# Redesigning a nanobody against adenosylcobinamide kinase

Adenosylcobinamide kinase is an enzyme of vitamin B12 biosynthesis, and the version targeted here came from Halobacillus. The binding site spanned two helical stretches and nearby loops.

Target sequence: MEKPMLTVVIGGVRSGKSRTAEKAAADTGKHRLHYIAAGVDTDEEMRRRIHHHQKSRENSMHTWVLHEHPVRPSEASFPDGSVVLLDCLTTWATNEWMEMGGDGNVEALVTGMMDEMDRLSKRADQLIIVSNDLFSDAADHPPAIEEYLQLLGALHVKLVSMADYAYHMQFGHAQLKKGPSL

Starting nanobody: QVQLVESGGGLVQPGGSLRLSCVASGFSFLSSNVLPMGWFRQAPGKEREGLSLINGNTAGRTSYSDSVKGRFTISRDNAKNTVYLQMNSLKPEDTAVYYCVAVGLEESGIVTYWGQGTQVTVSS

A model of the two together, with the target as the first chain:
Amino acid sequence: MEKPMLTVVIGGVRSGKSRTAEKAAADTGKHRLHYIAAGVDTDEEMRRRIHHHQKSRENSMHTWVLHEHPVRPSEASFPDGSVVLLDCLTTWATNEWMEMGGDGNVEALVTGMMDEMDRLSKRADQLIIVSNDLFSDAADHPPAIEEYLQLLGALHVKLVSMADYAYHMQFGHAQLKKGPSL
Amino acid sequence: QVQLVESGGGLVQPGGSLRLSCVASGFSFLSSNVLPMGWFRQAPGKEREGLSLINGNTAGRTSYSDSVKGRFTISRDNAKNTVYLQMNSLKPEDTAVYYCVAVGLEESGIVTYWGQGTQVTVSS
Repeated sequence: MEKPMLTVVIGGVRSGKSRTAEKAAADTGKHRLHYIAAGVDTDEEMRRRIHHHQKSRENSMHTWVLHEHPVRPSEASFPDGSVVLLDCLTTWATNEWMEMGGDGNVEALVTGMMDEMDRLSKRADQLIIVSNDLFSDAADHPPAIEEYLQLLGALHVKLVSMADYAYHMQFGHAQLKKGPSL
Repeated sequence: QVQLVESGGGLVQPGGSLRLSCVASGFSFLSSNVLPMGWFRQAPGKEREGLSLINGNTAGRTSYSDSVKGRFTISRDNAKNTVYLQMNSLKPEDTAVYYCVAVGLEESGIVTYWGQGTQVTVSS
């Protein structure tokens, strides 16, 4: 049995990270691809993209199945061995943080979210996670904001450590930062 | 350019009410709907205190500091790109400059935006 693969794509807004992740999913050759949306705006944008692709081709090579899971994405229903794209870690972490009232134990949240990713990764043949750059300005941050930023930082460190491939978007192009050259 | 502009401050008697508004402009519509926004305040001689946060993506999940819980209500109108703070049962210790904050996603990463502040004075 080949090991399930975890890929992470990190970049800023409008960096092409979602397009890169979608291409990575499509390049697996699977006809049915699964998209887990953590955000309402992400969900609506993806619905528009799916509709546009379906409308422009009668026999599309790929069909996207949309799953809406602001929290607990491991509860998404998809067949074992599927290709799954989670968009995005930043939005998902924000949702989990706010569900706990914005004052939850950061360590417990990180552990729980990493367990969610592990469960997804074991069910999927490929799991692709999109996230954002974590560079923060030098602004003075109140304790609640600092705690939130610590959550995001810890998740990204652990995600990259867990991933088989990590890409960072620079100037509209994906740069491989972890994993074998293709 | 992203800007946050607060309004609705002023002078009010103890037990009174005020409603603050924070209008965001130049903000990426994608960023404004996925990350927390909220209200902070700074009283003379004190450190900046977090009051309330709101997340629009999970049914408007909110949080409140113990000092304002039950008296203040945060809400968001995404169509108007505006966050509100309804302040009831105001006390003299609520006197402060109130700041709107937003955590935004930009091409360079995560940025924290602050408004210029609006003065609230609770006095007999």

Residues are numbered sequentially along each chain, without an antibody numbering scheme. All structures and outcomes here were computed, and no affinity was measured.

At the start, the nanobody's first two binding loops, CDR1 and CDR2, lay against the helix carrying target T94, N95 and M98. CDR3 reached target R14, L134, F135 and I145. Each mutant was built on and compared with the parent, the best design up to that point.

## N55I/T58N/T112N

The predicted interaction of the N55I/T58N/T112N mutant was far weaker than the parent's. Binder N55 had hydrogen-bonded to target N95, which binder T58 also touched, while binder T112 had hydrogen-bonded to target D137 and H141. The mutant could not be placed reliably, and the three substitutions could not be judged separately.

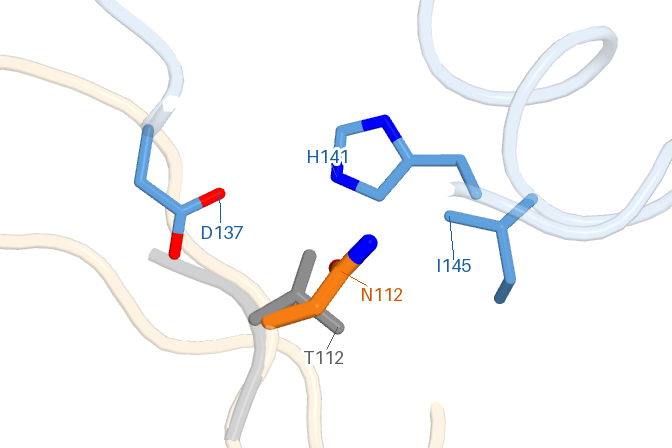
T112N laid onto the parent's pose near target D137, H141 and I145, with the old side chain gray, the new one orange and target residues blue. These views use one predicted model apiece and draw its polar contacts as dashes; the description keeps to bonds found in a majority of the models.

## N55L/V103W

N55L/V103W gave a worse predicted binder. Leucine could not reproduce binder N55's hydrogen bond to target N95, and tryptophan added bulk where binder V103 had met target I145. Either might have hurt, but the modeled complex was too uncertain to say.

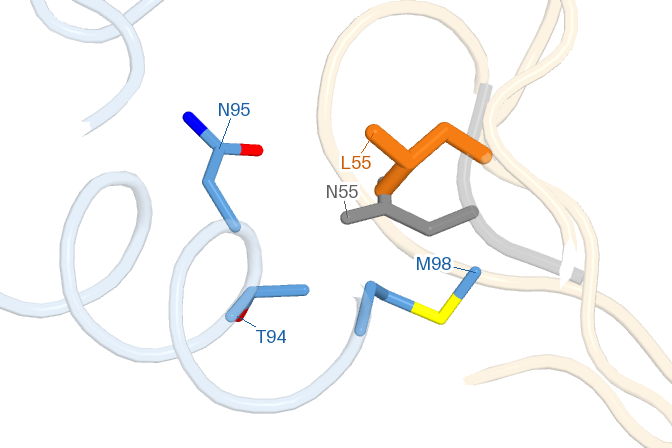
N55L beside target T94, N95 and M98.

## N55T/T58A

When N55T/T58A was modeled, the complex was stabilized, and this mutant became the parent. Binder T55 stayed against target M98 but lacked the hydrogen bond to target N95, so that bond was not essential. Binder A58 left target N95 and grazed target D41, while binder S63 gained a hydrogen bond to the backbone of target G101. The smaller side chains may together have let CDR2 settle more comfortably.

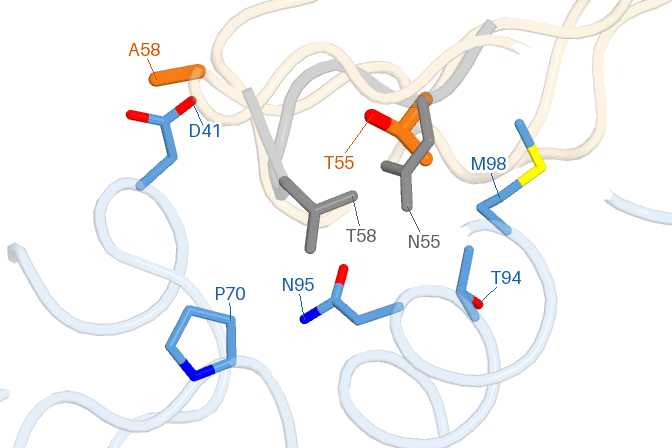
N55T/T58A among target D41, P70, N95 and M98.

## S108T/G109F/I110L

Per the model, S108T/G109F/I110L probably lowered affinity. Locally, contact increased: binder T108 and F109 pressed against target F135, the threonine adding a backbone hydrogen bond, and binder L110 reached target L149. However, packing was lost between binder P36 and target T94, and between binder T112 and target H141. A bulkier CDR3 may have fitted at its neighbors' expense.

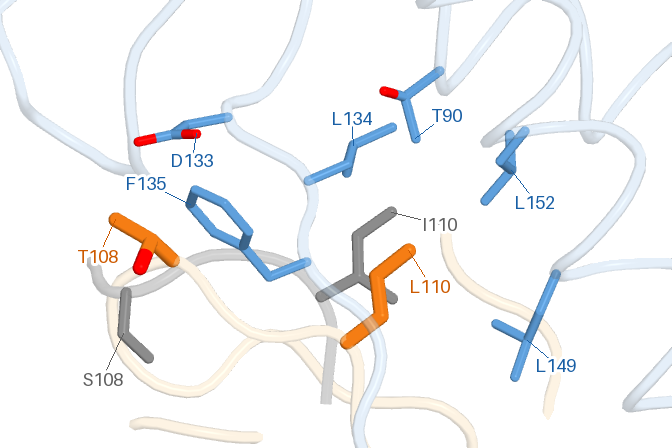
S108T and I110L near target D133, L134, F135 and L149.

## E107W

Predicted affinity for the E107W mutant went down. Binder E107 had formed a salt bridge with target R14, whereas tryptophan lay against target F171. Binder P36 also slipped off target T94. The aromatic contact apparently did not repay the lost charge pair.

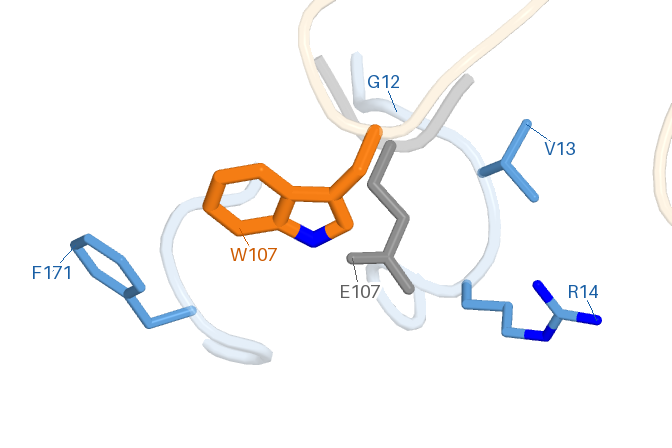
E107W near target V13, R14 and F171.

## F29V/G109T

Here's what F29V/G109T did to this binder: it lowered predicted affinity. Binder position 29 had no stable target contact before or after. Binder T109 packed against target F135, which glycine had only brushed, but binder S63 lost its hydrogen bond and binder T112 its packing on target H141. Glycine's flexibility may have mattered, although neither replacement at 109 was tested alone.

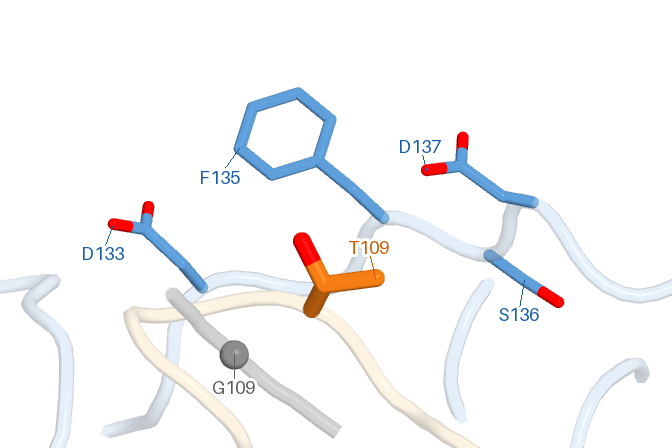
G109T beside target D133, F135, S136 and D137.

## F29Y/E106T/I110T

The modeled interaction of F29Y/E106T/I110T lost strength against the parent. Binder Y29 skimmed target V13 and R14, and binder T106 gained a backbone hydrogen bond with target V13. Binder T110, though, gave up isoleucine's packing on target L134 and its backbone hydrogen bond with target F135. A small polar residue plausibly suited this greasy patch poorly.

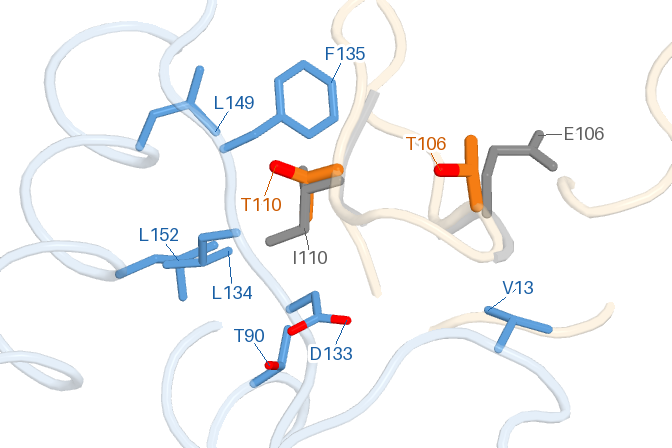
E106T and I110T near target V13, L134, F135 and L149.

## S32Y/I110H/T112K

S32Y/I110H/T112K made a far worse predicted binder, with no dependable placement on the target. Binder S32 had made no lasting contact, but binder I110 and T112 had engaged target L134, F135 and H141. Polar histidine and long, charged lysine may have disrupted that stretch.

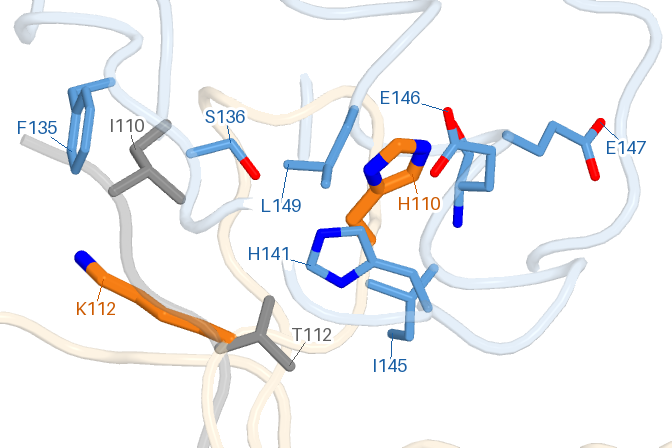
I110H and T112K laid onto the parent's pose near target F135, H141, I145 and L149.

## L30H/T55V/T62G

When L30H/T55V/T62G was modeled, the complex was strongly destabilized, and its geometry became uncertain. Of the three binder residues, only T55 had made firm contact, with target M98. Valine kept threonine's shape but removed its hydroxyl, while the other substitutions could have disturbed the nanobody's own loops.

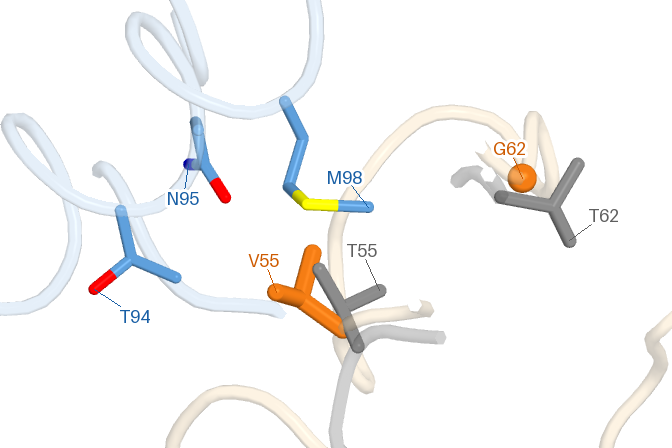
T55V and T62G near target T94, N95 and M98.

## T55I

Per the model, T55I probably lowered affinity sharply. This substitution alone, at the contact with target M98, left no trustworthy pose. Every mutant with isoleucine, leucine or valine at binder position 55 had now fared worse, suggesting that the spot beside target N95 preferred a small polar side chain.

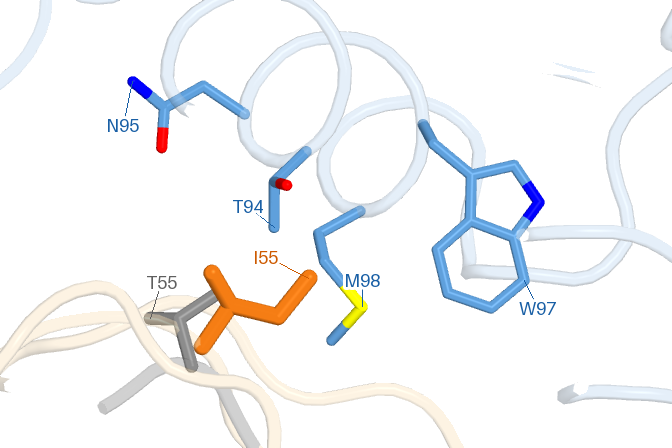
T55I laid onto the parent's pose beside target T94, N95, W97 and M98.

## L35H

Predicted affinity for L35H fell steeply. Binder L35 had only lightly touched target T90, T94 and Y148, and the mutant gave no reliable structure, so contacts did not explain the size of the loss. Histidine may have been costly to bury there.

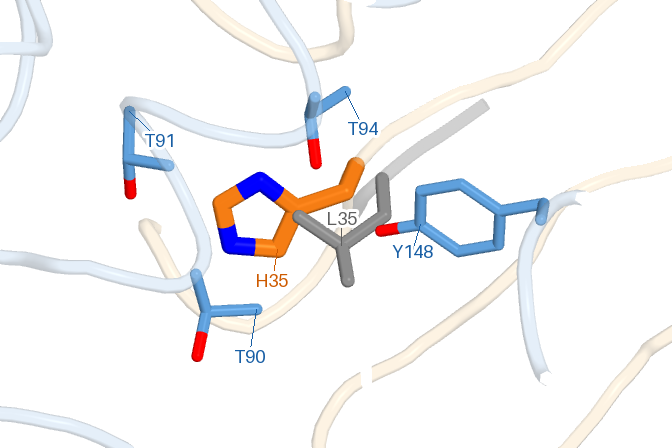
L35H near target T90, T91, T94 and Y148.

## P36A/V103T

P36A/V103T greatly lowered this binder's computed affinity. Binder P36 had rested on target T94, W97 and Y148, and binder V103 on target I145. Both substitutions withdrew nonpolar surface from this largely hydrophobic patch, a possible cause, although the new contacts could not be established.

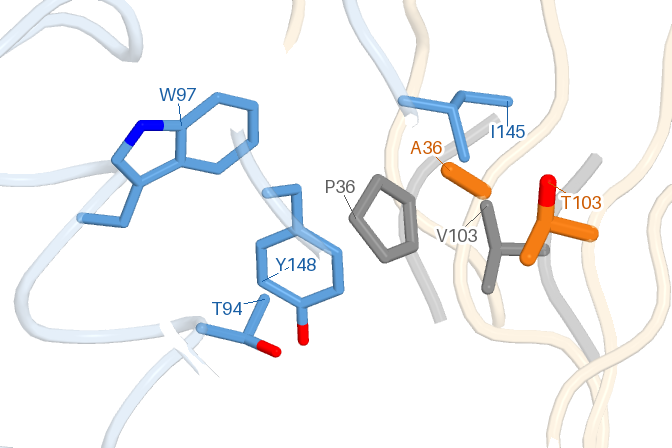
P36A/V103T facing target T94, W97, I145 and Y148.

## V103Y

The predicted interaction of V103Y was much weaker than the parent's, and no convincing pose emerged. As with the earlier tryptophan, a large ring may not have fitted where binder V103 met target I145.

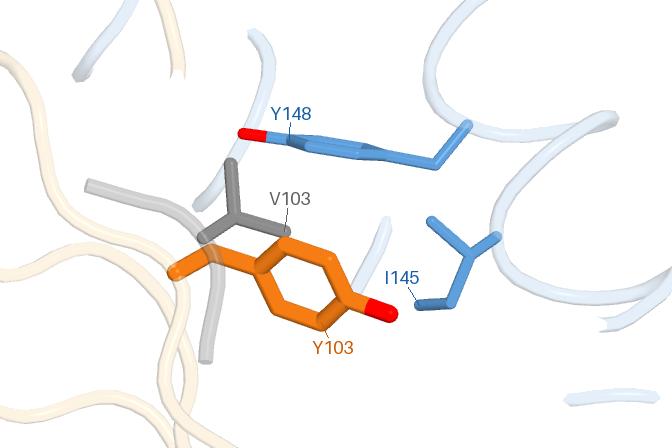
V103Y beside target I145 and Y148.

## P36F

P36F produced a far better predicted binder and became the parent. Binder F36 kept proline's contacts with target W97 and Y148 and traded target T94 for I145. Its aromatic ring probably filled the hydrophobic space between the helices more completely.

Elsewhere, binder N33 gained contact with target V13. The improvement came even though binder V103 stopped packing against target I145 and binder S63 and T112 lost their hydrogen bonds to target G101 and H141.

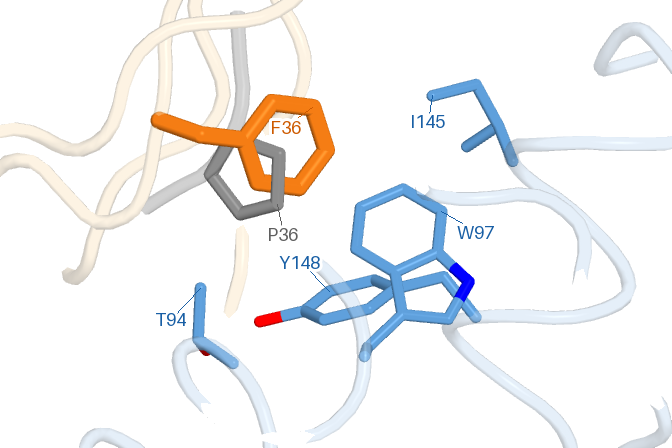
P36F among target T94, W97, I145 and Y148.

## R61L/S108T/T112V

When R61L/S108T/T112V was modeled, the complex was stabilized, and all three substitutions were carried forward. Binder R61 had touched target P70 and formed a salt bridge with target E99; leucine instead lay against target N95 and M98. Binder F36 also reached that methionine. Binder T108 added a backbone hydrogen bond with target F135, and binder V112 stayed against target H141. Better nonpolar coverage of target M98 may have helped, but no substitution was isolated.

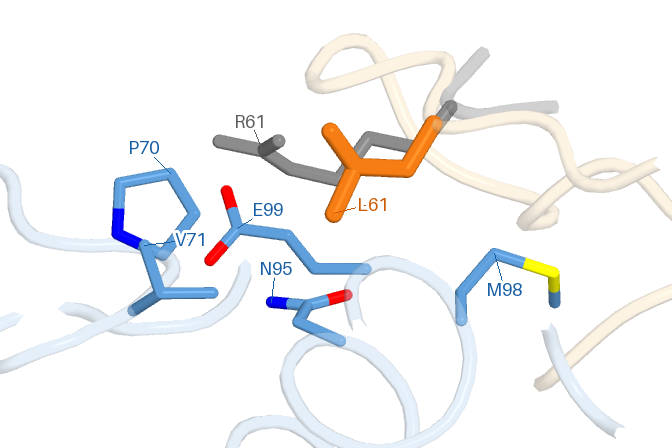
R61L near target P70, N95, M98 and E99.

## T108V

Per the model, T108V probably did not alter affinity much, and the parent was retained. Binder V108 merely brushed target F135, without the backbone hydrogen bond seen with threonine. That bond therefore seemed to contribute little.

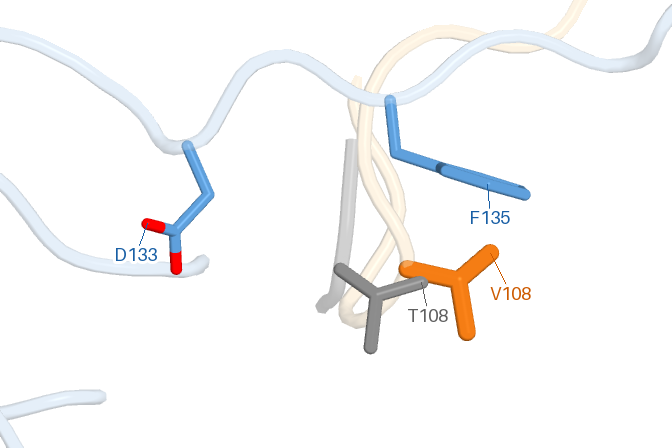
T108V beside target D133 and F135.

## A58G

Predicted affinity for A58G stayed about the same, so alanine was kept. Binder A58 had packed against target D41 and T42, while glycine only grazed target V40 and D41. The methyl group's contact with this loop appeared dispensable.

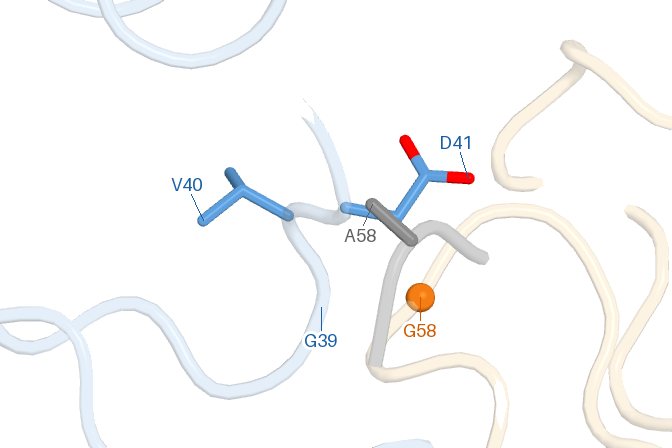
A58G near target G39, V40 and D41, with the parent laid onto the mutant's pose.

## The final design: P36F/N55T/T58A/R61L/S108T/T112V

The best design had a confidently modeled interface and was predicted to bind far better than the starting nanobody.

Final sequence: QVQLVESGGGLVQPGGSLRLSCVASGFSFLSSNVLFMGWFRQAPGKEREGLSLITGNAAGLTSYSDSVKGRFTISRDNAKNTVYLQMNSLKPEDTAVYYCVAVGLEETGIVVYWGQGTQVTVSS

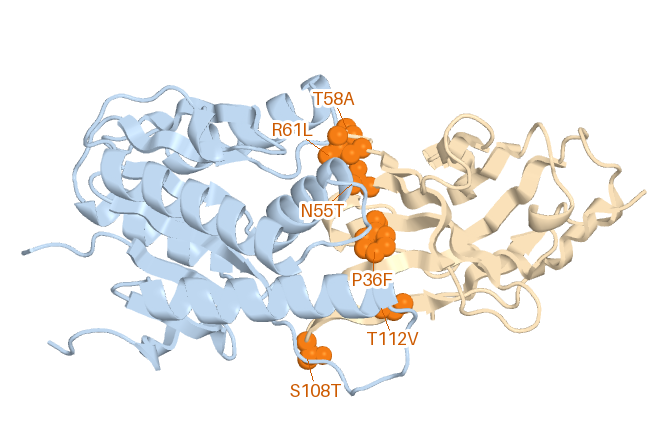
The final complex, with the target pale blue, the binder pale orange and side chains changed from the start as orange spheres.

## What this target wants from a binder

The predictions most clearly favored phenylalanine at binder position 36, against target W97, M98, I145 and Y148, with leucine retained at binder position 35. Around target M98, they favored a small polar threonine at binder position 55, accompanied in the best design by binder L53 and L61. In CDR3, they favored an acidic residue at 107 facing target R14 and, on less direct evidence, isoleucine at 110 against target L134 and L149. Binder F40 and W114 covered target P142 but were never varied.

The predictions argued against hydrophobic replacements at binder position 55, histidine at 35, large rings at 103 and tryptophan at 107. Polar residues at 110 and replacements for glycine at 109 also looked unfavorable, though only in combinations. Binder position 58 tolerated alanine or glycine, and 108 threonine or valine. Extra contact alone did not ensure better predicted binding: an aromatic ring helped greatly at binder position 36 and hurt greatly at 103, although both faced the same target helix.